# Side-chain replacements in a minibinder against a maturase-specific domain

The target is a group II intron maturase-specific domain-containing protein from Streptomyces.

Target sequence: MVHLDEGFDFLGFNIRKYSGKTLIKPSKEAVKRITETVREMTRSLCQAPTTEVIRHLNPAIKGWSTYYRGAVSSEIFASLDHYMWKRMWRWAVRRHPRKSKQWILDKYWGKYLYPARKDSWVFGDKETGKYLCKFAWTRITRHIPVKGTVVQG

Starting binder sequence: SEREREKRAELRELRALLKEAKEAKKRYEKGRDEAAAERAELIAASPPDDMDADEKDERLDLEAALDSLDVRFAERLIKRFERLIKEVKAQ

Predicted structure:
Amino acid sequence: MVHLDEGFDFLGFNIRKYSGKTLIKPSKEAVKRITETVREMTRSLCQAPTTEVIRHLNPAIKGWSTYYRGAVSSEIFASLDHYMWKRMWRWAVRRHPRKSKQWILDKYWGKYLYPARKDSWVFGDKETGKYLCKFAWTRITRHIPVKGTVVQG
Amino acid sequence: SEREREKRAELRELRALLKEAKEAKKRYEKGRDEAAAERAELIAASPPDDMDADEKDERLDLEAALDSLDVRFAERLIKRFERLIKEVKAQ
Repeated sequence: MVHLDEGFDFLGFNIRKYSGKTLIKPSKEAVKRITETVREMTRSLCQAPTTEVIRHLNPAIKGWSTYYRGAVSSEIFASLDHYMWKRMWRWAVRRHPRKSKQWILDKYWGKYLYPARKDSWVFGDKETGKYLCKFAWTRITRHIPVKGTVVQG
Repeated sequence: SEREREKRAELRELRALLKEAKEAKKRYEKGRDEAAAERAELIAASPPDDMDADEKDERLDLEAALDSLDVRFAERLIKRFERLIKEVKAQ
């Protein structure tokens, strides 16, 4: 299986080979599944307290990112974090139709006790200090390279 | 010689991979651009506060972002194969 663009999906990963190297990343279907999960949760929790939204979403975010941390995932994690920001922005706006954008940002986004890094755009509940995890916070482990075997003739 | 046959076979394979990377780049660019065009139509046609339209916009934005990642990957492969071809020819 050496066709650059055809790779195959297995257990939620897309596997393709190029130039003797194997690239493993989350499959498109796996990305679709996590976004559907997030969509369903945020829709069902549209009137829930912020802490309940966080309580439901964090296990899904952590579980998915942990499963895929051994793959070449960092850019996909960043893309999913952007998706999450838009999703939570709209969740927040719908709850506060008469408040300014700045008020909503000040209410829900900021720095929390975690992390020590310079992340000031974390969604959370400032009264309790609970916050939504980001996909990109899960440390990517280096995957073990799968070398193509060259048979010398 | 056997070395010359091996060199020609390697160049043939690398050139095939380069062609495939260029074709893949075109497909990813098309997907990115189609998602962006669909988003533009959705925004123009949708009333405010349409939750289904919002969710479709979020999906299309993500699809365009993922296709953009694939374009960048294909661009890196094109550069790698071009470099490898030059190296093999110089042997």

All structures and outcomes here are computed predictions, untested by experiment.

## The later turns of binder helix 2

Trial 1 makes the replacement Arg80Met in the binder's second helix, where the arginine lies near the like charge of target Lys21. The predicted effect is strongly negative, and the variant cannot be placed reliably on the target. Removing a possible repulsion might have seemed helpful, and the contacts do not explain the result. The starting design remains the parent, the best design so far and the basis of the next trial.

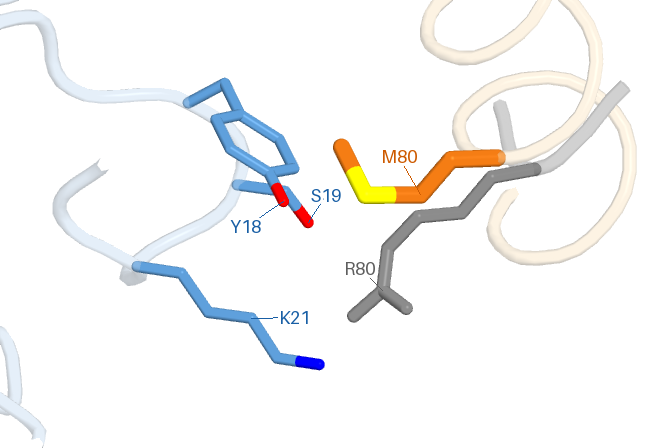
Arg80Met laid onto the parent's pose near target Tyr18, Ser19 and Lys21, with the old side chain gray, the new one orange and target residues blue. Only one of the repeated predictions is pictured each time, with dashes for its possible hydrogen bonds; the text counts only contacts that most of the models share.

Trial 2, Asp67Gln, neutralizes a helix 2 residue that forms a salt bridge with target Lys28. Predicted affinity is essentially unchanged, and the parent is retained. Gln67 has no stable partner, while binder Leu62 gains packing against target Leu80 and Tyr83. The salt bridge may contribute little, or the added packing may offset its loss.

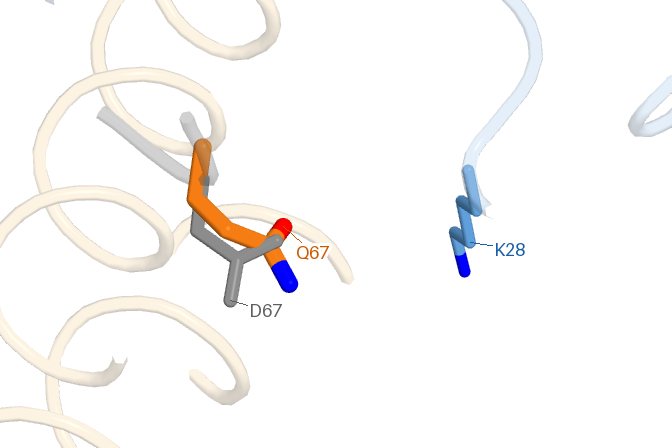
Asp67Gln beside target Lys28.

In trial 3, Leu69Ile alters a helix 2 side chain resting against target Glu75 and Ile76. The modelled interface improves, and this variant becomes the parent. Ile69 keeps the same partners, and binder Arg27 loses its packing against target Asp5. Isoleucine branches closer to the backbone and may fit this helical surface better, though the contacts alone do not show why.

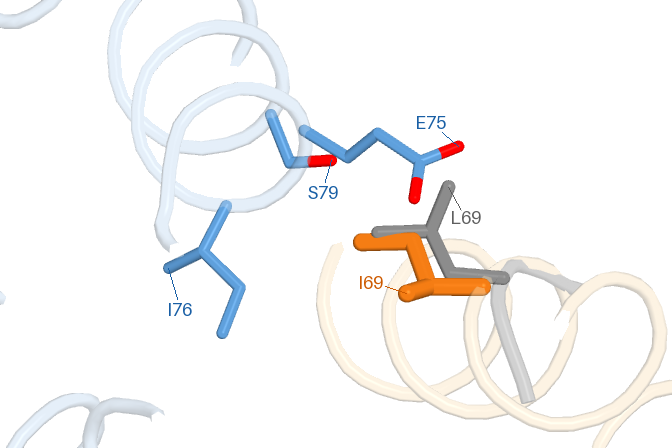
Leu69Ile with target Glu75, Ile76 and Ser79.

## The acidic stretch and the interface margins

Trial 4 reverses a charge in helix 2 with Glu58Lys. The glutamate lies against target Tyr83, Lys86, Arg87 and Arg90 and forms salt bridges with the arginines. The replacement is expected to reduce affinity sharply and is discarded. No dependable binding pose emerges, probably because lysine both removes the ion pairs and brings positive charge into an already basic patch.

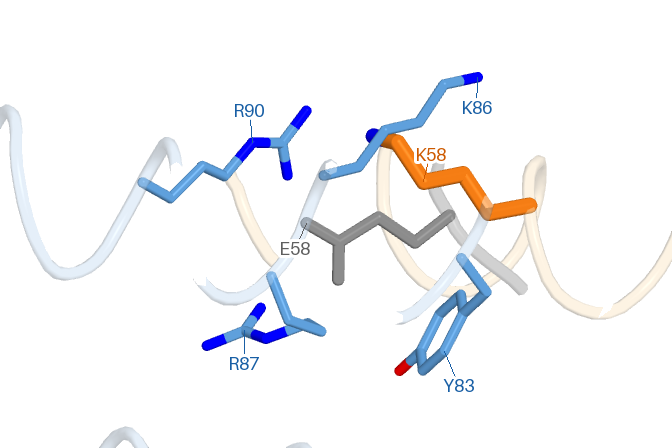
Glu58Lys among target Tyr83, Lys86, Arg87 and Arg90.

Trial 5 combines Arg27Lys in helix 1 with Phe81Ile in helix 2. In the parent, Arg27 only grazes target Asp5, and Phe81 is similarly marginal at target Ser19. Predicted affinity falls, so neither replacement is kept. Both new side chains lack a persistent target contact. Their shorter reach may matter, but the loss cannot be assigned to either one.

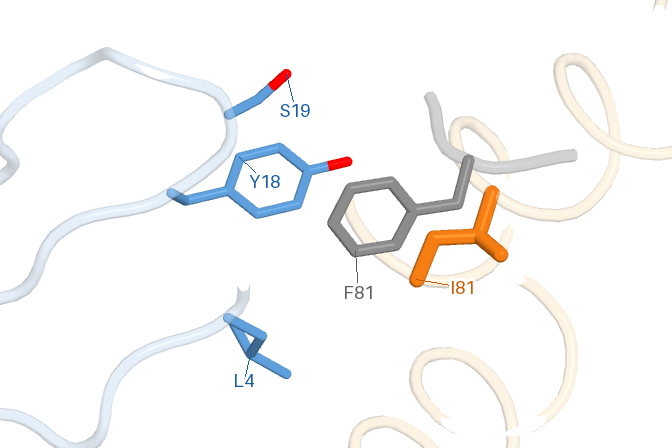
Phe81Ile near target Leu4, Tyr18 and Ser19.

Trial 6 tests Asp50Gln in the loop before helix 2, where the aspartate makes only glancing contact with target Arg94. The modelled interface deteriorates, and the parent stands. Gln50 does not engage the target consistently. A negative charge here may attract the nearby arginine even without a stable salt bridge.

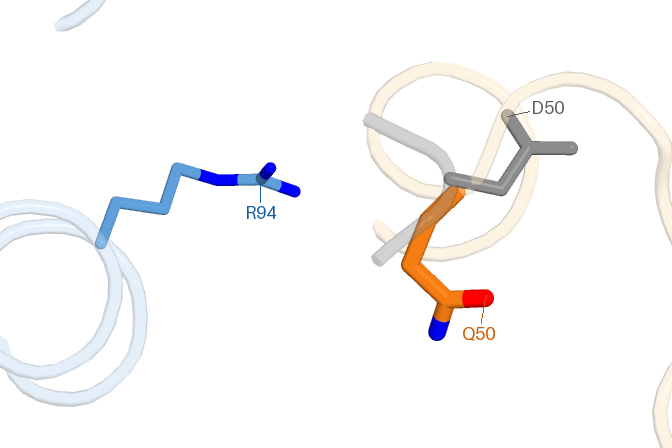
Asp50Gln beside target Arg94.

Trial 7 pairs Asp57His with Ile69Val, both in helix 2. Asp57 forms salt bridges with target Lys86 and Arg90, while Ile69 sits against target Glu75 and Ile76. The predicted effect is negative and large, and the pair is dropped. His57 has no lasting contact, and Val69 retains Glu75 but loses Ile76. The binder shifts, and its Met51 leaves target Arg43 and Arg94, although binder Glu55 gains a salt bridge to Arg94. Lost charge, lost nonpolar bulk or both could be responsible.

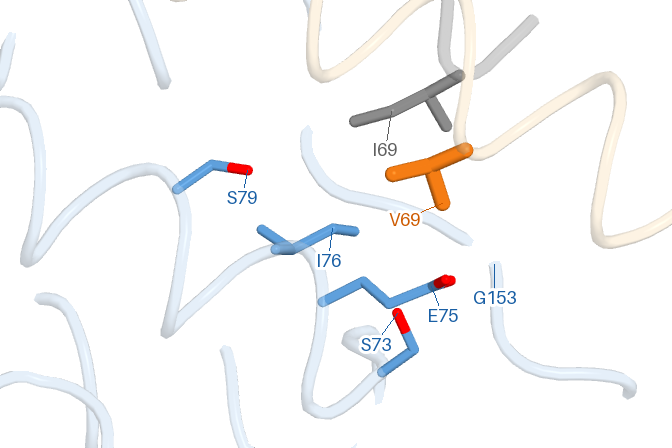
Ile69Val with target Ser73, Glu75, Ile76, Ser79 and Gly153.

Trial 8 introduces Glu20Asp in helix 1 and Asp54Gly in helix 2. Glu20 brushes target His3 and Leu4. Asp54 lies against target Arg90, hydrogen-bonds to it through the binder backbone, and pairs with target Arg94. The predicted effect is about neutral, leaving the parent in place. Asp20 packs against His3 and hydrogen-bonds to it, while Gly54 preserves only the backbone bond, which needs no side chain. Binder Asp57 loses its salt bridges and Glu58 its packing against Arg90, but binder Leu62 gains target Leu80 and Tyr83. Gains and losses may cancel.

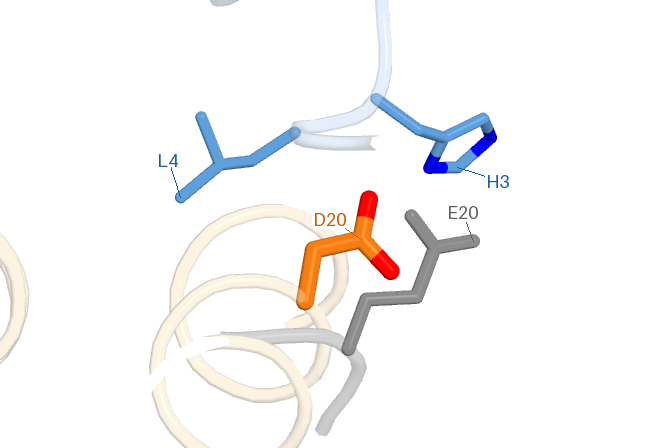
Glu20Asp beside target His3 and Leu4.

## Nonpolar positions along helix 2

Trial 9 makes Leu66Val and Phe73Tyr together. Leu66 contacts target Val31, and Phe73 lies on the strand residues Tyr18 and Leu23 of the target. Predicted affinity falls steeply, and neither is carried forward. In a shifted pose, Val66 has no stable partner, and Tyr73 keeps Leu23 but exchanges Tyr18 for target Ile144. Binder Asp57 loses its salt bridges, and binder Asp54 its backbone bond to target Arg90. Either the smaller side chain at 66 or the added hydroxyl at 73 might disturb the fit.

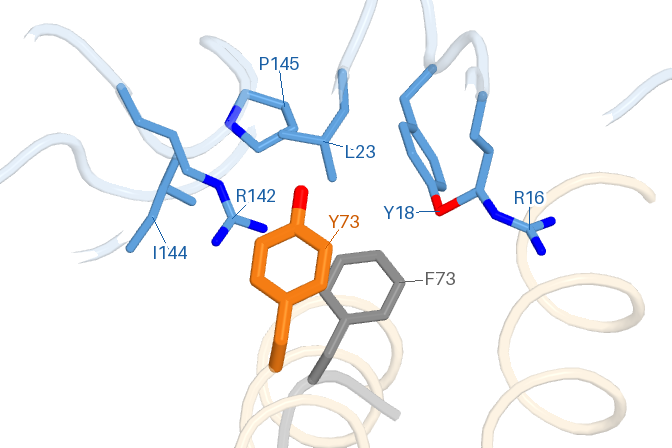
Phe73Tyr with target Arg16, Tyr18, Leu23, Arg142, Ile144 and Pro145.

Trial 10 isolates Leu66Val, shortening the side chain that reaches target Val31. Again the modelled interface deteriorates severely, and the parent is kept. Val66 touches target Lys28 instead, and target Arg90 loses its backbone bond with binder Asp54 and its salt bridge with binder Asp57. Valine is probably too short for Val31, and it also favors helices less than leucine does. This replacement could by itself account for trial 9, leaving the effect of Tyr73 unresolved.

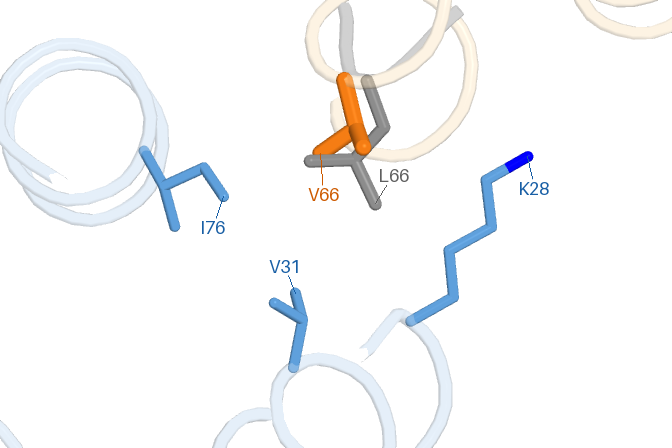
Leu66Val with target Lys28, Val31 and Ile76.

Trial 11, Met51Asp, changes a residue at the start of helix 2 that lies against target Arg43 and Arg94. It is expected to reduce affinity greatly and is not adopted. Asp51 gains a salt bridge to Arg94 but loses the methionine's packing. Binder Asp54 gives up its own bridge to Arg94 and its backbone bond to target Arg90, and binder Asp57 separates from target Lys86. Arginine has a hydrocarbon stem as well as a charged tip, and nonpolar contact may be worth more here than another acid.

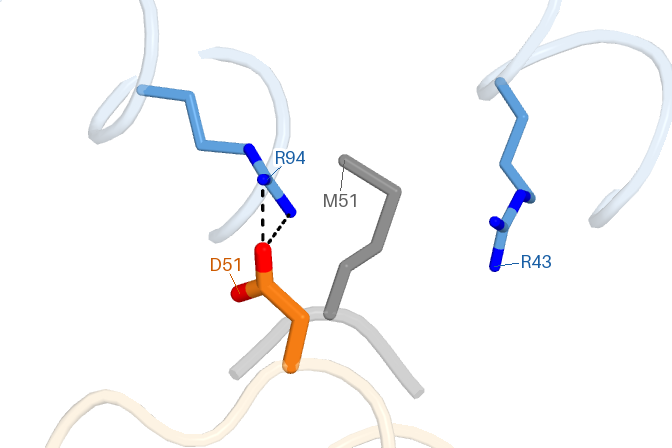
Met51Asp with target Arg43 and Arg94.

Trial 12 places Ile69Arg at the contact with target Glu75 and Ile76. The predicted effect is strongly negative, so Ile69 stays. Although arginine could in principle pair with Glu75, the complex has no reliable pose. A long, charged side chain probably cannot reproduce the compact packing against Ile76.

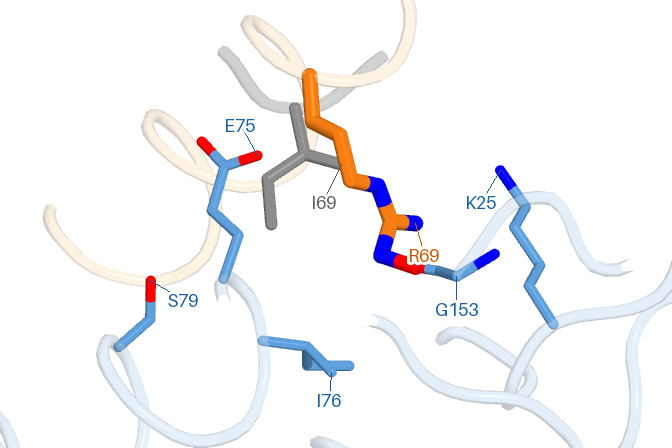
Ile69Arg with target Lys25, Glu75, Ile76, Ser79 and Gly153.

In trial 13, Leu66Tyr enlarges the side chain facing target Val31. Predicted affinity falls by a wide margin, and the variant is set aside. Tyr66 contacts Val31 and target Lys28 and hydrogen-bonds to the Lys28 backbone, but the binder moves. Its Met51 loses target Arg43 and Arg94, and its Asp52 loses a salt bridge to Arg43. Taken with the valine result, this suggests a site sized for leucine, where extra local contacts cannot repay disruption farther along the helix.

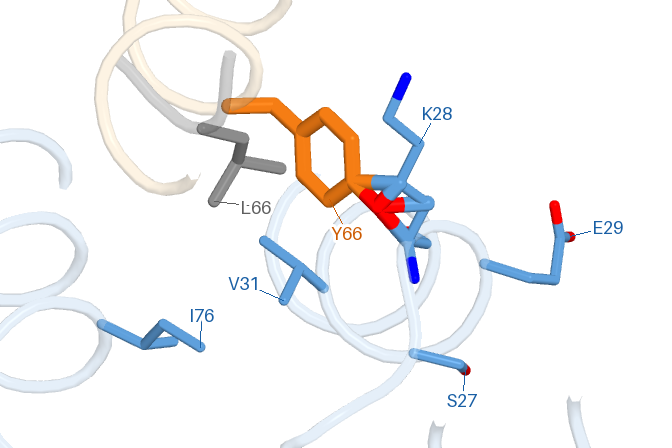
Leu66Tyr with target Ser27, Lys28, Glu29, Val31 and Ile76.

## The two ends of the helix 2 contact surface

Trial 14 applies Leu77Glu to a side chain that rests against target Leu4 and Tyr18. The replacement is expected to enhance affinity, and it joins Ile69 in the new parent. Glu77 keeps the Tyr18 contact, loses Leu4 and forms no salt bridge, so the contacts do not explain the gain. Possibly its hydrocarbon portion suffices for the ring while its charge suits the basic surroundings.

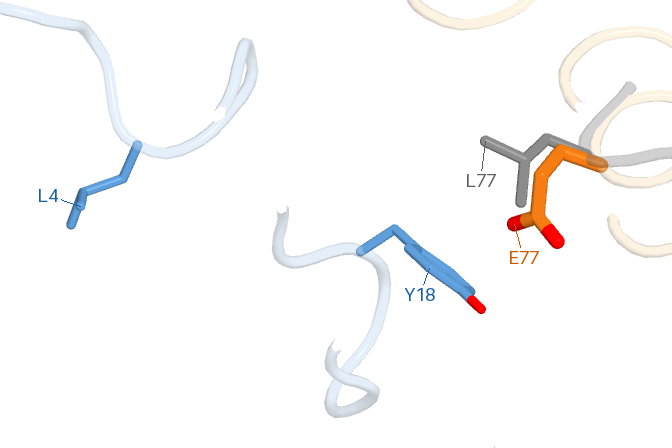
Leu77Glu beside target Leu4 and Tyr18.

Trial 15 combines Asp57Glu with Phe81Tyr. Asp57 pairs with target Lys86 and Arg90, and Phe81 lightly touches target Ser19. Predicted affinity rises, and both replacements pass into the parent. Glu57 maintains the same salt bridges, while Tyr81 skims target Tyr18 as well as Ser19. The longer acid may reach its partners more easily, or the hydroxyl may suit the edge of the interface, but the trial does not separate these effects.

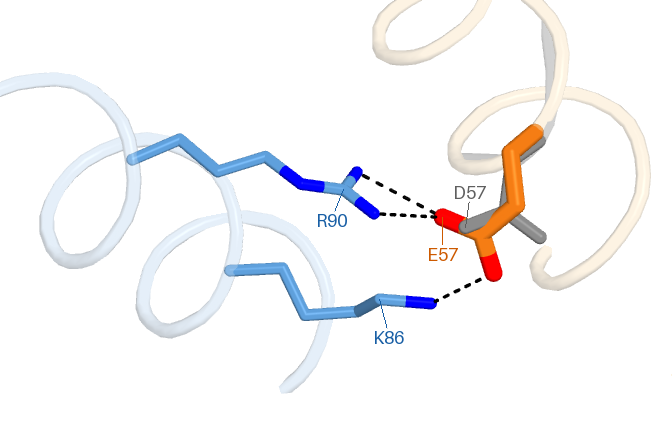
Asp57Glu with target Lys86 and Arg90.

Trial 16 makes Leu17Asp in helix 1 together with Met51Glu. Leu17 has no regular target contact, whereas Met51 lies against target Arg43 and Arg94. The modelled interface deteriorates greatly, and both are discarded. Asp17 just reaches target Ser19, and Glu51 trades the methionine's packing for a salt bridge to Arg94. The pose changes, and binder Asp54 loses its packing and backbone bond with target Arg90. The resemblance to Met51Asp points toward position 51, without excluding a role for Asp17.

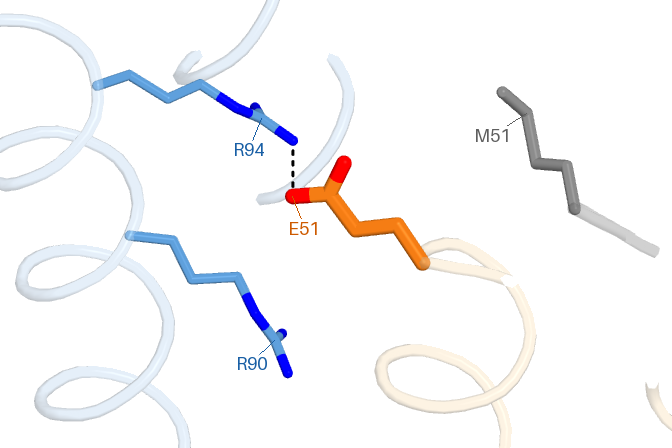
Met51Glu near target Arg90 and Arg94, with the parent binder laid onto the new pose.

Trial 17 tests Met51Glu alone at the contact with target Arg43 and Arg94. The predicted effect is again large and negative, and methionine is retained. Glu51 holds no stable contact, the binder shifts, and its Glu55 loses packing against target Arg87. Asp17 is therefore not needed for a large loss. Both acids fare poorly at position 51, which suggests that its nonpolar packing helps to seat this end of the helix.

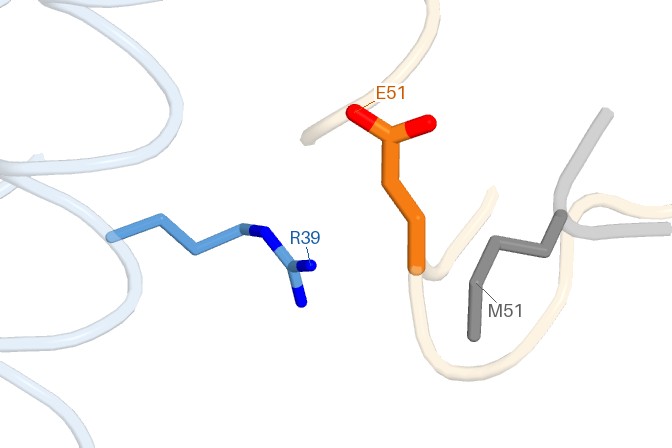
Met51Glu with target Arg39, the parent binder being laid onto the new pose.

Trial 18, Arg76Lys, preserves the charge of a helix 2 residue in faint contact with target Glu75. Predicted affinity stays about level, and the parent is unchanged. Lys76 has no consistent partner, suggesting that the original contact contributes little.

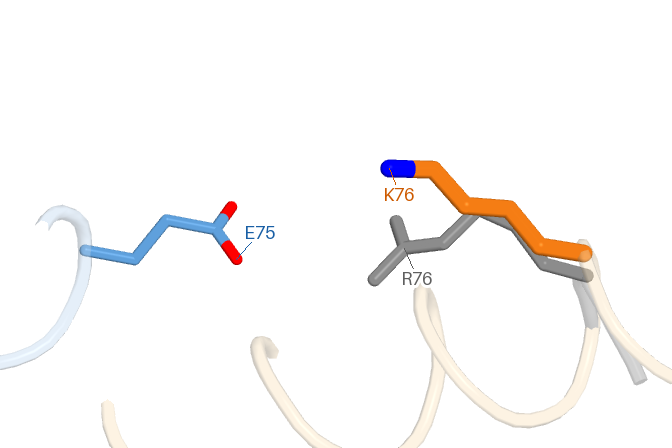
Arg76Lys beside target Glu75.

## The complete interface

The best design comes from trial 15 and carries Asp57Glu, Leu69Ile, Leu77Glu and Phe81Tyr. Its predicted affinity is far above that of the starting design, and its interface is modelled with confidence.

Final binder sequence: SEREREKRAELRELRALLKEAKEAKKRYEKGRDEAAAERAELIAASPPDDMDADEKEERLDLEAALDSIDVRFAEREIKRYERLIKEVKAQ

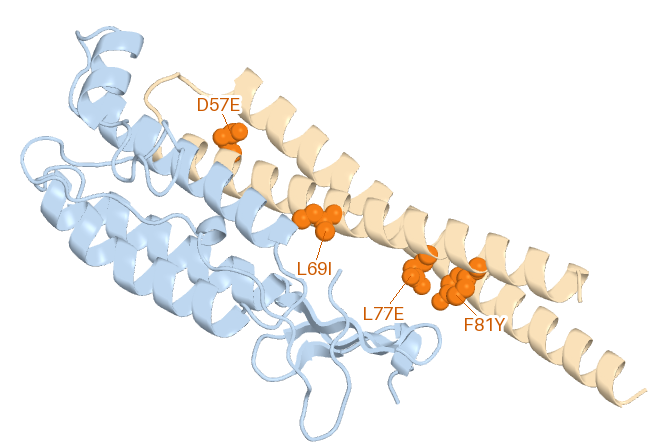
The final complex, with the target pale blue, the binder pale orange and the side chains that differ from the start as orange spheres.

The predictions favor a binder helix that presents acids to the target's basic patch of Arg39, Arg43, Lys86, Arg87, Arg90 and Arg94. Binder Asp52, Asp54, Glu55, Glu57, Glu58 and Asp61 supply these salt bridges. Negative charge has direct support at position 58 and at the neighboring loop position 50, whereas the Asp54 side chain can be lost in at least one combination. Position 51 is the exception, favoring methionine against the target arginines.

Farther along, the predictions favor aliphatic side chains of closely matched size: binder Leu62 against target Val31 and Ser79, Leu66 against Val31 and Ile76, and Ile69 against Glu75 and Ile76. Binder Asp70 and Arg72 flank these with salt bridges to target Lys25 and Lys28 and to target Glu75, respectively, although neither was varied. Binder Phe73 covers target Tyr18 and Leu23, and glutamate is preferred to leucine at binder position 77 beside Tyr18. Binder Arg80, which hydrogen-bonds to target Ser19 in the final model, is best retained. Binder positions 67 and 76 appear more tolerant.

The changes to avoid, according to the predictions, are a positive charge at binder position 58 or 69, an acid at 51, valine or tyrosine at 66, methionine at 80 and glutamine at 50. A new salt bridge or hydrogen bond is not favored when it comes at the cost of contacts that seat the rest of the helix.